Engineer: The target is a MarR-type helix-turn-helix protein from Actinomycetes, and the binder is an antibody Fv.

Target sequence: MSHPRKNLDTLIHSPVRFSLMAALQNLEDVDFRFLAELLEVSDSTLSQSLTALSDAGLITIRKEPAGRRVRTWVGLTTEGKDAFARHLATLRAILDAGQETTPSAEPPERTTP

Starting design: VH: QVQLQESGPGLVKPSETLSLTCTVSGFSISTPLWHWVRQAPGKGLEWLGVILLNGRPLYNTPFTSRLTISVDTSKNQFSLKLSSVTAADTAVYYCARDKNYYLDHWGQGTLVTVSS VL: EIVLTQSPDFQSVTPKEKVTITCRASQSVDDDVHWYQQKPDQSPKLLIKHTSTLESGIPSRFSGSGSGTDFTLTINSLEAEDAATYYCQQSDGFRITFGQGTKLEIK

Here is the predicted structure of the unmutated complex.
């Protein structure tokens, strides 16, 4: 059948966007500045990545006043959580497909205790 | 729900290494950032350092040569070592979680006394 | 390094009075100051985050304000349980600085 790599989410499968989705998976709301520093990316790189994910409906962006500034909050949507979970499942399937190249003339390899 | 618990010897001799562990429960250590803060008796709060997601530490400048902060994700713990201690290092030591630049959860603190 | 200077260092106050504690930063901190309460023999507890947002479970008699370099914590109608030391805090990146503390005692 079709190789599982064809199911990779190309939007999520980039170094920055994957790391961004992974960081947001366990957080409810994250400050833009905090996220940029956490991932060690520039504001422009983070902004471009957030725009791409937001346009696809995978994240929310909420802005609120903070004195003379605007504070930007980022979180996953339900679709974003589901899309990330599907992407992780696809990565696991790719790993499993690589193991299927082992000949089955002998028992599968096992590590025994 | 999230709980942090400091543990380690309460008494350390001068010139030796102070060693503490923070055990995190109800939350994964692999989420954002984890700090060490101390408070000498009758004094204010003093930030020591933080461990970043990739295991890389950041230290407060006066402690750079003596402080080691590390993480053990398999045990859901992070640790502090402060070498060459003196009586000035006597303090209550706290671990704390950083969420969006503020410390929303603190351990109960553990007193470490540096004395002969 | 950014230095936070609190005022006053100590204040003795009567219950139900209004109390104002100030925190001055040596340079602008982008309206991002946090406040903690520490009662005797206890860990610090977060009161206010990001200058003016109350942490969940904190009584509404606490409020925060400020911008630039000047920030305040206000306690309207002080209660006996508010006897504690109060600290302001900022972050420069992930590096934290605390004010020296303000101790409140209740008459």
């Amino acid at each position: 059948m079709s190789h599982p790599r064809k199911n990779l989410d190309t939007l999520i499968h980039s170094p920055v966007r994957f790391s961004l989705m992974a960081a947001l998976q366990n957080l409810e709301d994250v400050d833009f500045r905090f996220l940029a520093e956490l991932l060690e990316v520039s504001d422009s790189t983070l902004s471009q990545s957030l725009t791409a994910l937001s346009d696809a409906g995978l994240i929310t962006i909420r802005k609120e006043p903070a004195g003379r500034r605007v504070r930007t909050w980022v979180g996953l949507t339900t679709e974003g959580k589901d899309a990330f979970a599907r992407h992780l499942a696809t990565l696991r399937a790719i790993l499993d497909a690589g193991q299927e190249t082992t000949p089955s003339a002998e028992p599968p390899e096992r590590t025994t205790p | 729900q999230v709980q942090l618990q400091e543990s380690g010897p309460g008494l350390v001799k001068p010139s030796e290494t102070l060693s503490l562990t923070c055990t995190v429960s109800g939350f994964s250590i692999s989420t954002p950032l984890w700090h060490w803060v101390r408070q000498a008796p009758g004094k204010g709060l003093e930030w020591l350092g933080v461990i970043l997601l990739n295991g890389r530490p950041l230290y407060n400048t006066p402690f750079t040569s003596r402080l080691t902060i590390s993480v053990d994700t398999s045990k859901n713990q992070f640790s502090l070592k402060l070498s060459s201690v003196t009586a000035a290092d006597t303090a209550v030591y706290y671990c704390a979680r950083d969420k969006n630049y503020y410390l929303d959860h603190w351990g109960q603190g553990t007193l470490v006394t540096v004395s002969s | 390094e950014i230095v936070l200077t609190q005022s006053p260092d100590f204040q003795s106050v009567t219950p139900k009075e209004k109390v104002t504690i100030t925190c001055r930063a040596s340079q602008s901190v982008d309206d991002d100051v946090h406040w903690y309460q520490q009662k005797p023999d206890q860990s610090p507890k977060l009161l206010i985050k990001h200058t003016s947002t109350l942490e969940s479970g904190i009584p509404s008699r606490f409020s925060g304000s400020g911008s630039g370099t000047d920030f305040t914590l206000t306690i309207n109608s002080l209660e006996a349980e508010d006897a504690a030391t109060y600290y302001c805090q900022q972050s420069d990146g992930f590096r934290i600085t605390f004010g020296q503390g303000t101790k409140l005692e209740i008459k």

Where is the site?

Analyst: It spans the target's loop from Gln25 to Asp31, a helix bearing Arg33, Phe34, Glu37 and Leu38, nearby Glu40, and strand residues Arg69, Arg71 and Trp73. All structures and outcomes here are computed, not measured. Binder residues are labelled heavy or light and numbered sequentially along each chain. Each round is compared with the incumbent, the best design so far.

Engineer: Suppose tryptophan were in place of light Asp30, and isoleucine in place of light Phe94. Would this be a poorer binder?

Analyst: Yes, a far poorer one is predicted. Light Asp30 forms a salt bridge with target Arg69, while light Phe94 rests against target Phe34, Glu37 and Leu38. The variant has no reliable placement, and losing either the charge or the ring could be responsible.

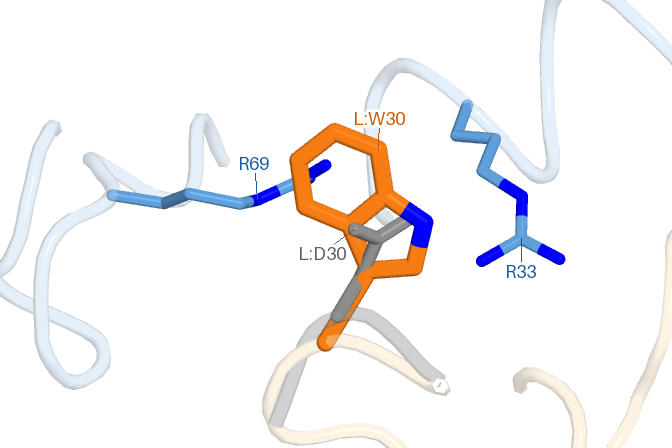
Tryptophan (orange) in place of light Asp30 (gray), overlaid on the earlier pose, with target Arg33 and Arg69 (blue). In every panel, a dashed line is a polar contact in that particular model; a bond that most other predictions lack is treated as absent in the text.

Engineer: Does tyrosine in place of both heavy Asn100 and light Asp31 favour binding or disfavour it?

Analyst: The pair strongly disfavours predicted binding. Heavy Asn100, in CDR-H3, hydrogen-bonds to the backbone of target Asp29 and Asp31 and lies against target Val30 and Trp73. Light Asp31 only grazes the target. No dependable pose emerges. A ring may crowd the target loop, though neither mutation is isolated.

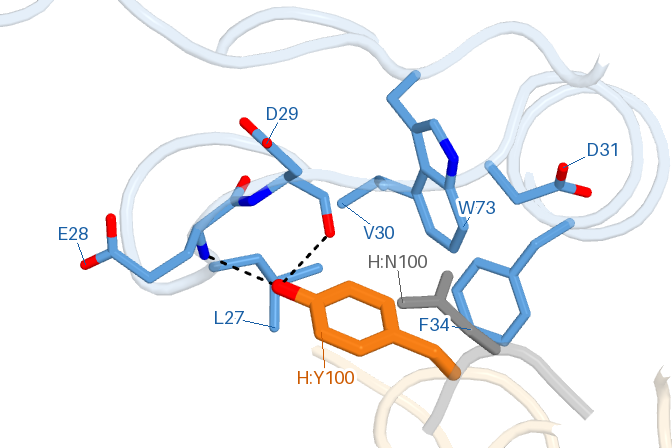
Tyrosine in place of heavy Asn100, with target Leu27 through Asp31, Phe34 and Trp73.

Engineer: Should I prioritize glycine in place of heavy Tyr101?

Analyst: No, predicted binding falls sharply. This tyrosine lies against target Arg33 and Phe34 and hydrogen-bonds to their backbone and to target Glu37. Glycine removes the side chain and may loosen CDR-H3, plausibly explaining why the complex becomes uncertain.

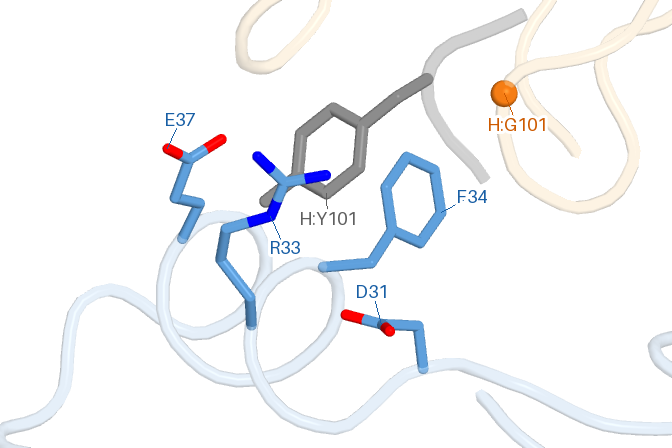
Glycine in place of heavy Tyr101, with target Asp31, Arg33, Phe34 and Glu37.

Engineer: Suppose aspartate were in place of heavy Asn100. Would binding suffer?

Analyst: Yes, severely in the prediction, with no trustworthy pose. Aspartate has asparagine's size, but its side chain cannot donate hydrogen bonds, and its charge probably suits this acidic target loop badly.

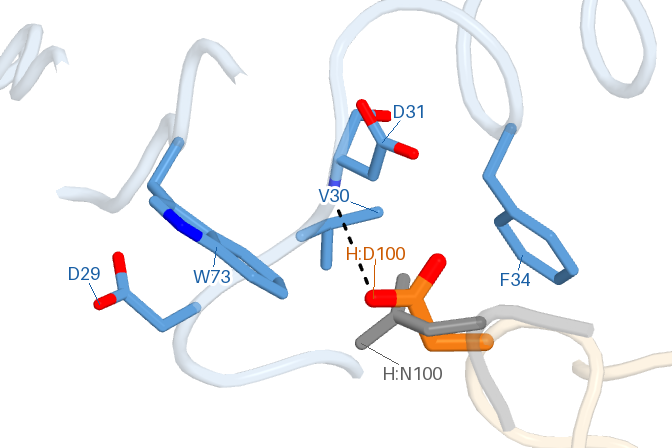
Aspartate in place of heavy Asn100, with target Asp29, Val30, Asp31 and Trp73.

Engineer: Does lysine in place of heavy Asn100 favour binding?

Analyst: It strongly disfavours computed binding and leaves the pose unresolved. Opposite charge is evidently not enough for that loop, whose backbone seems to need a neutral hydrogen-bonding partner.

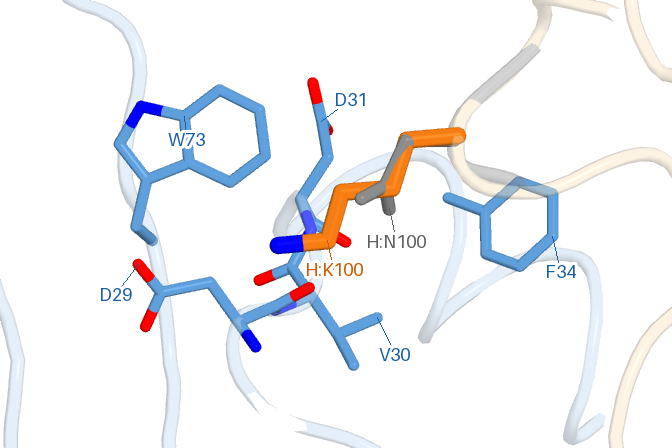
Lysine in place of heavy Asn100, overlaid on the earlier pose, with target Asp29, Val30, Asp31 and Trp73.

Engineer: Should I prioritize glutamine in place of heavy Asn100?

Analyst: There is no particular reason to; expected binding is about unchanged. Glutamine keeps the backbone hydrogen bonds to target Asp29 and Asp31 and the contact with target Val30, while trading target Trp73 for Phe34. That suggests the amide is what matters, since tyrosine, aspartate and lysine all lack it. The starting design remains the incumbent.

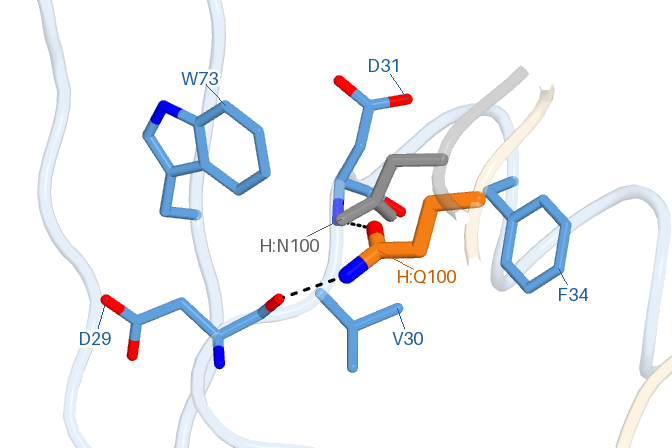
Glutamine in place of heavy Asn100, with target Asp29, Val30, Asp31, Phe34 and Trp73.

Engineer: Suppose leucine were in place of heavy Lys99. Would the binder be poorer?

Analyst: No, it is predicted to be better, and it becomes the incumbent. The lysine only brushes target Asp29, whereas leucine lightly meets target Leu27, Glu28, Val30 and Phe34, a mostly nonpolar patch that probably prefers it. Heavy Phe27 also gains contact with target Leu27, and light Asp32 a salt bridge with target Arg69.

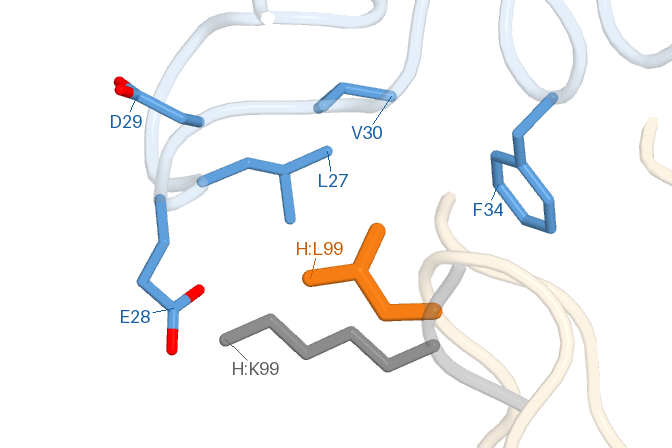
Leucine in place of heavy Lys99, with target Leu27 through Val30 and Phe34.

Engineer: Do valine in place of light Asp31 and methionine in place of light Gly93 favour binding?

Analyst: They disfavour modelled binding, so the incumbent stays. Valine gives up faint contacts with target Ala66, Gly67 and Arg71. Methionine settles against target Glu37, which glycine hardly reaches. A nonpolar side chain may be a poor neighbour for that acid, but the two effects cannot be separated.

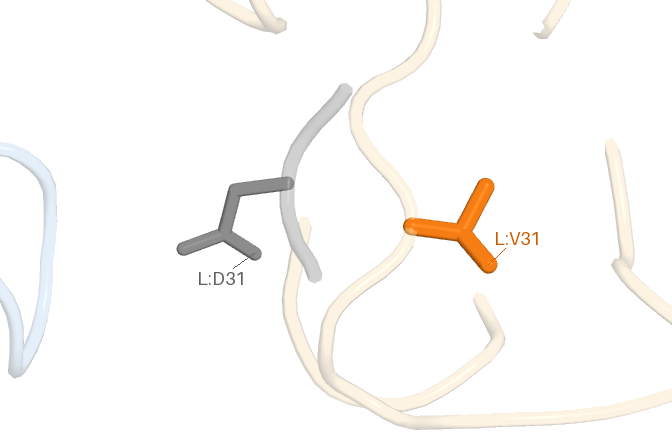
Valine in place of light Asp31, with the old binder overlaid on the new pose and no target residue close enough to draw.

Engineer: Should I prioritize valine in place of heavy Leu58?

Analyst: No, predicted binding drops steeply. Neither side chain at this CDR-H2 position touches the target consistently, so the contacts do not explain the loss.

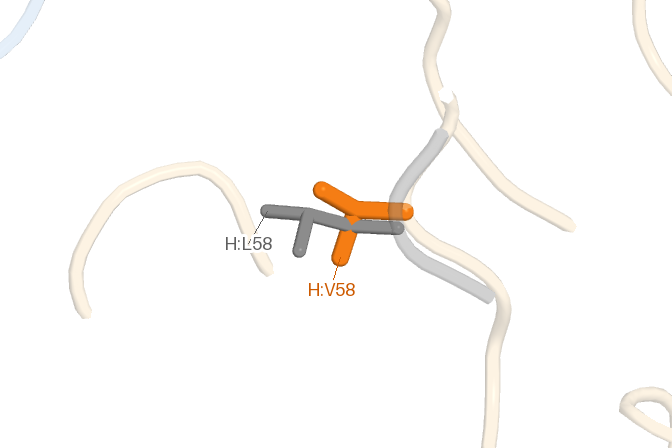
Valine in place of heavy Leu58, with no target residue close enough to draw.

Engineer: Suppose proline were in place of heavy Leu53. Would binding weaken?

Analyst: No, it is predicted to be about as good as before. Both residues lean on target Leu38, so a smaller nonpolar surface seems sufficient here. The incumbent keeps its leucine.

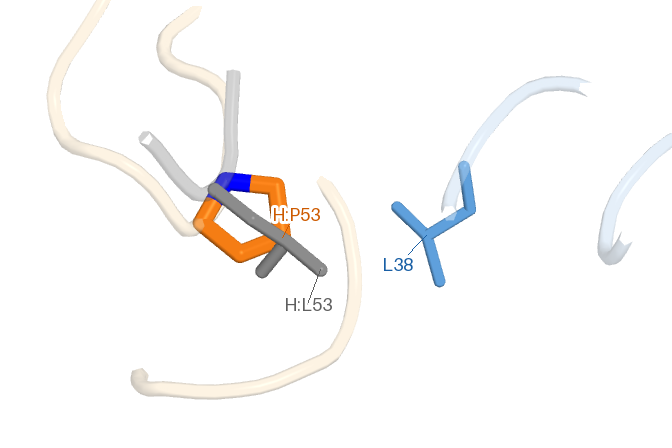
Proline in place of heavy Leu53, with target Leu38.

Engineer: Does tyrosine in place of heavy Asp98 favour binding or disfavour it?

Analyst: It favours predicted binding and joins the incumbent. Aspartate scarcely reaches target Phe34, but tyrosine sits against it. Heavy Leu99 now engages that ring too, while heavy Leu33 lets go of it. Covering the phenylalanine with aromatic and aliphatic side chains from CDR-H3 likely supplies the gain.

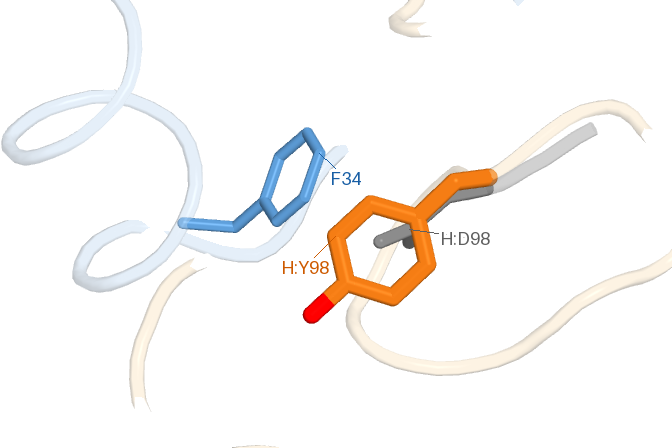
Tyrosine in place of heavy Asp98, with target Phe34.

Engineer: Should I prioritize lysine back in place of heavy Leu99?

Analyst: No, computed binding falls a long way. Leucine touches target Leu27 and Phe34, and lysine keeps only the former. Heavy Phe27 also loses target Leu27, and a new salt bridge from light Asp30 to target Arg33 does not compensate. This round again points to nonpolar packing at heavy position 99.

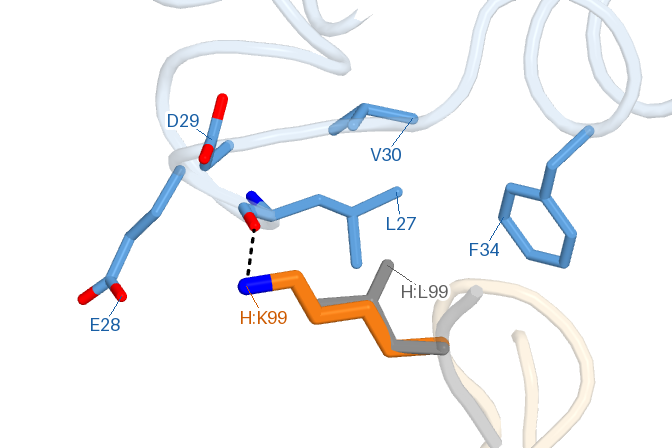
Lysine in place of heavy Leu99, with target Leu27 through Val30 and Phe34.

Engineer: Suppose valine were in place of light Asp31, and arginine in place of light Gly93. Would this be a poorer binder?

Analyst: No, a better one is predicted, and both mutations carry forward. Arginine lies against target Glu37, where its positive charge may help, although no salt bridge appears. Valine makes no lasting contact. Light Asp30 gains a salt bridge with target Arg69, and heavy Tyr101 loses its hydrogen bond to the backbone of target Arg33. The contrast with the methionine round hints that arginine helps, but that variant also lacks heavy Tyr98, so the credit stays with the pair.

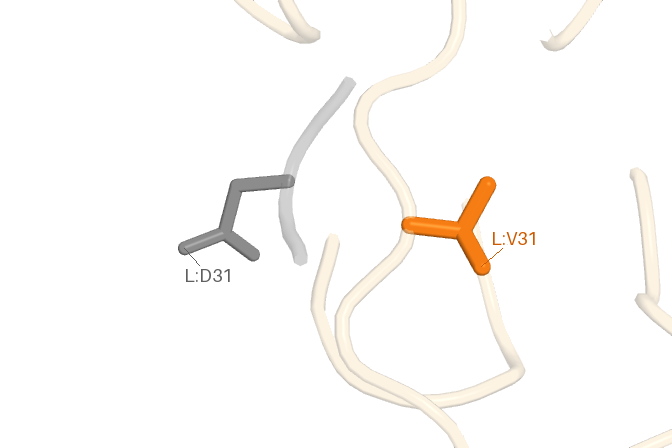
Valine in place of light Asp31, with the old binder overlaid on the new pose and no target residue within drawing range.

Engineer: Do lysine in place of heavy Leu99 and glycine in place of heavy Tyr101 favour binding?

Analyst: They heavily disfavour predicted binding, leaving no credible pose. In the incumbent, the leucine covers target Val30 and Phe34, and the tyrosine covers target Arg33, Phe34 and Glu37. Each mutation is damaging alone in earlier rounds, so both probably contribute.

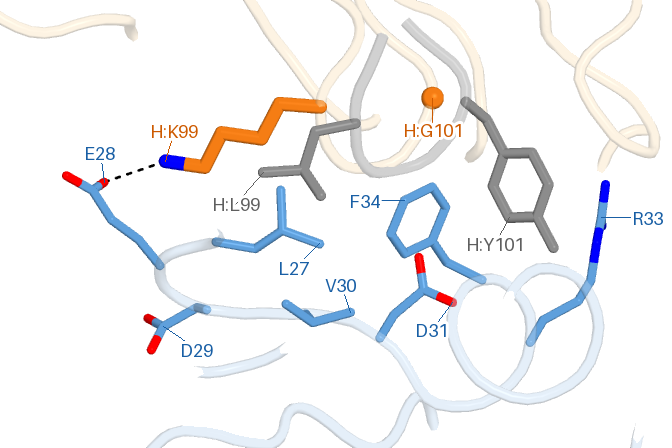
Lysine in place of heavy Leu99 and glycine in place of heavy Tyr101, with target Leu27 through Asp31, Arg33 and Phe34.

Engineer: Should I prioritize glutamine in place of heavy Phe27?

Analyst: Not particularly; modelled binding is about level, and the incumbent stands. The CDR-H1 phenylalanine rests on target Asn26 and Leu27, while glutamine merely skims the latter. That packing appears dispensable.

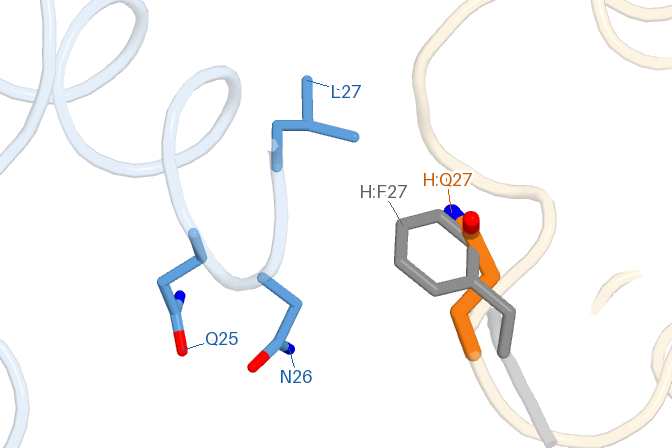
Glutamine in place of heavy Phe27, with target Gln25, Asn26 and Leu27.

Engineer: Suppose lysine were in place of heavy Leu99, and leucine in place of light Arg93. Would binding be poorer?

Analyst: Yes, far poorer by prediction. Lysine leaves target Val30 and Phe34 for a salt bridge with target Glu28, and light Leu93 meets target Arg33 as well as Glu37. The binder shifts, losing the backbone hydrogen bonds from heavy Asn100 to target Asp31 and from heavy Tyr101 to target Phe34. The new contacts apparently cannot replace these, though each mutation's share is unknown.

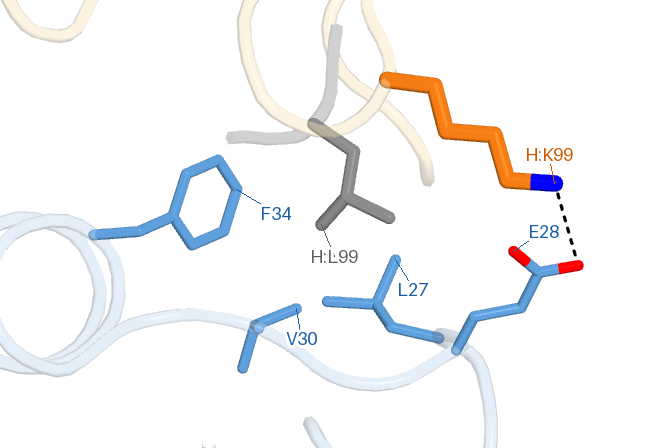
Lysine in place of heavy Leu99, with target Leu27, Glu28, Val30 and Phe34.

Engineer: Which design is best overall?

Analyst: The one carrying heavy Tyr98 and Leu99 with light Val31 and Arg93. It is predicted to bind far better than the start, with a confidently modelled interface.

Its sequence: VH: QVQLQESGPGLVKPSETLSLTCTVSGFSISTPLWHWVRQAPGKGLEWLGVILLNGRPLYNTPFTSRLTISVDTSKNQFSLKLSSVTAADTAVYYCARYLNYYLDHWGQGTLVTVSS VL: EIVLTQSPDFQSVTPKEKVTITCRASQSVDVDVHWYQQKPDQSPKLLIKHTSTLESGIPSRFSGSGSGTDFTLTINSLEAEDAATYYCQQSDRFRITFGQGTKLEIK

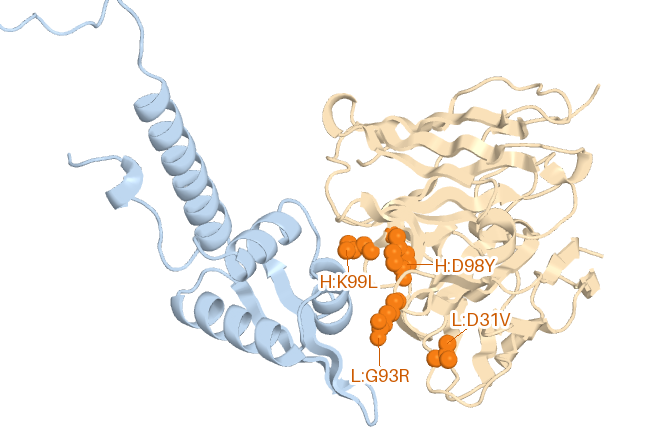
The whole final complex, target pale blue and binder pale orange, with side chains that differ from the start as orange spheres.

Engineer: What does this target want from a binder?

Analyst: The predictions favour a CDR-H3 built around target Phe34 and the preceding loop. That means an aromatic ring at heavy 98, nonpolar leucine at heavy 99, an amide at heavy 100 for the target backbone, and tyrosine at heavy 101 against the helix. Around that core, they favour keeping light Asp30 and Asp32 opposite target Arg69 and Arg71, and light Phe94 and Arg93 beside target Glu37, the arginine accompanied by light Val31. Heavy 27 tolerates glutamine, and heavy 53 proline. They argue against lysine at heavy 99, charge or probably a large ring at heavy 100, glycine at heavy 101, and valine at heavy 58, even though that position has no steady hold on the target.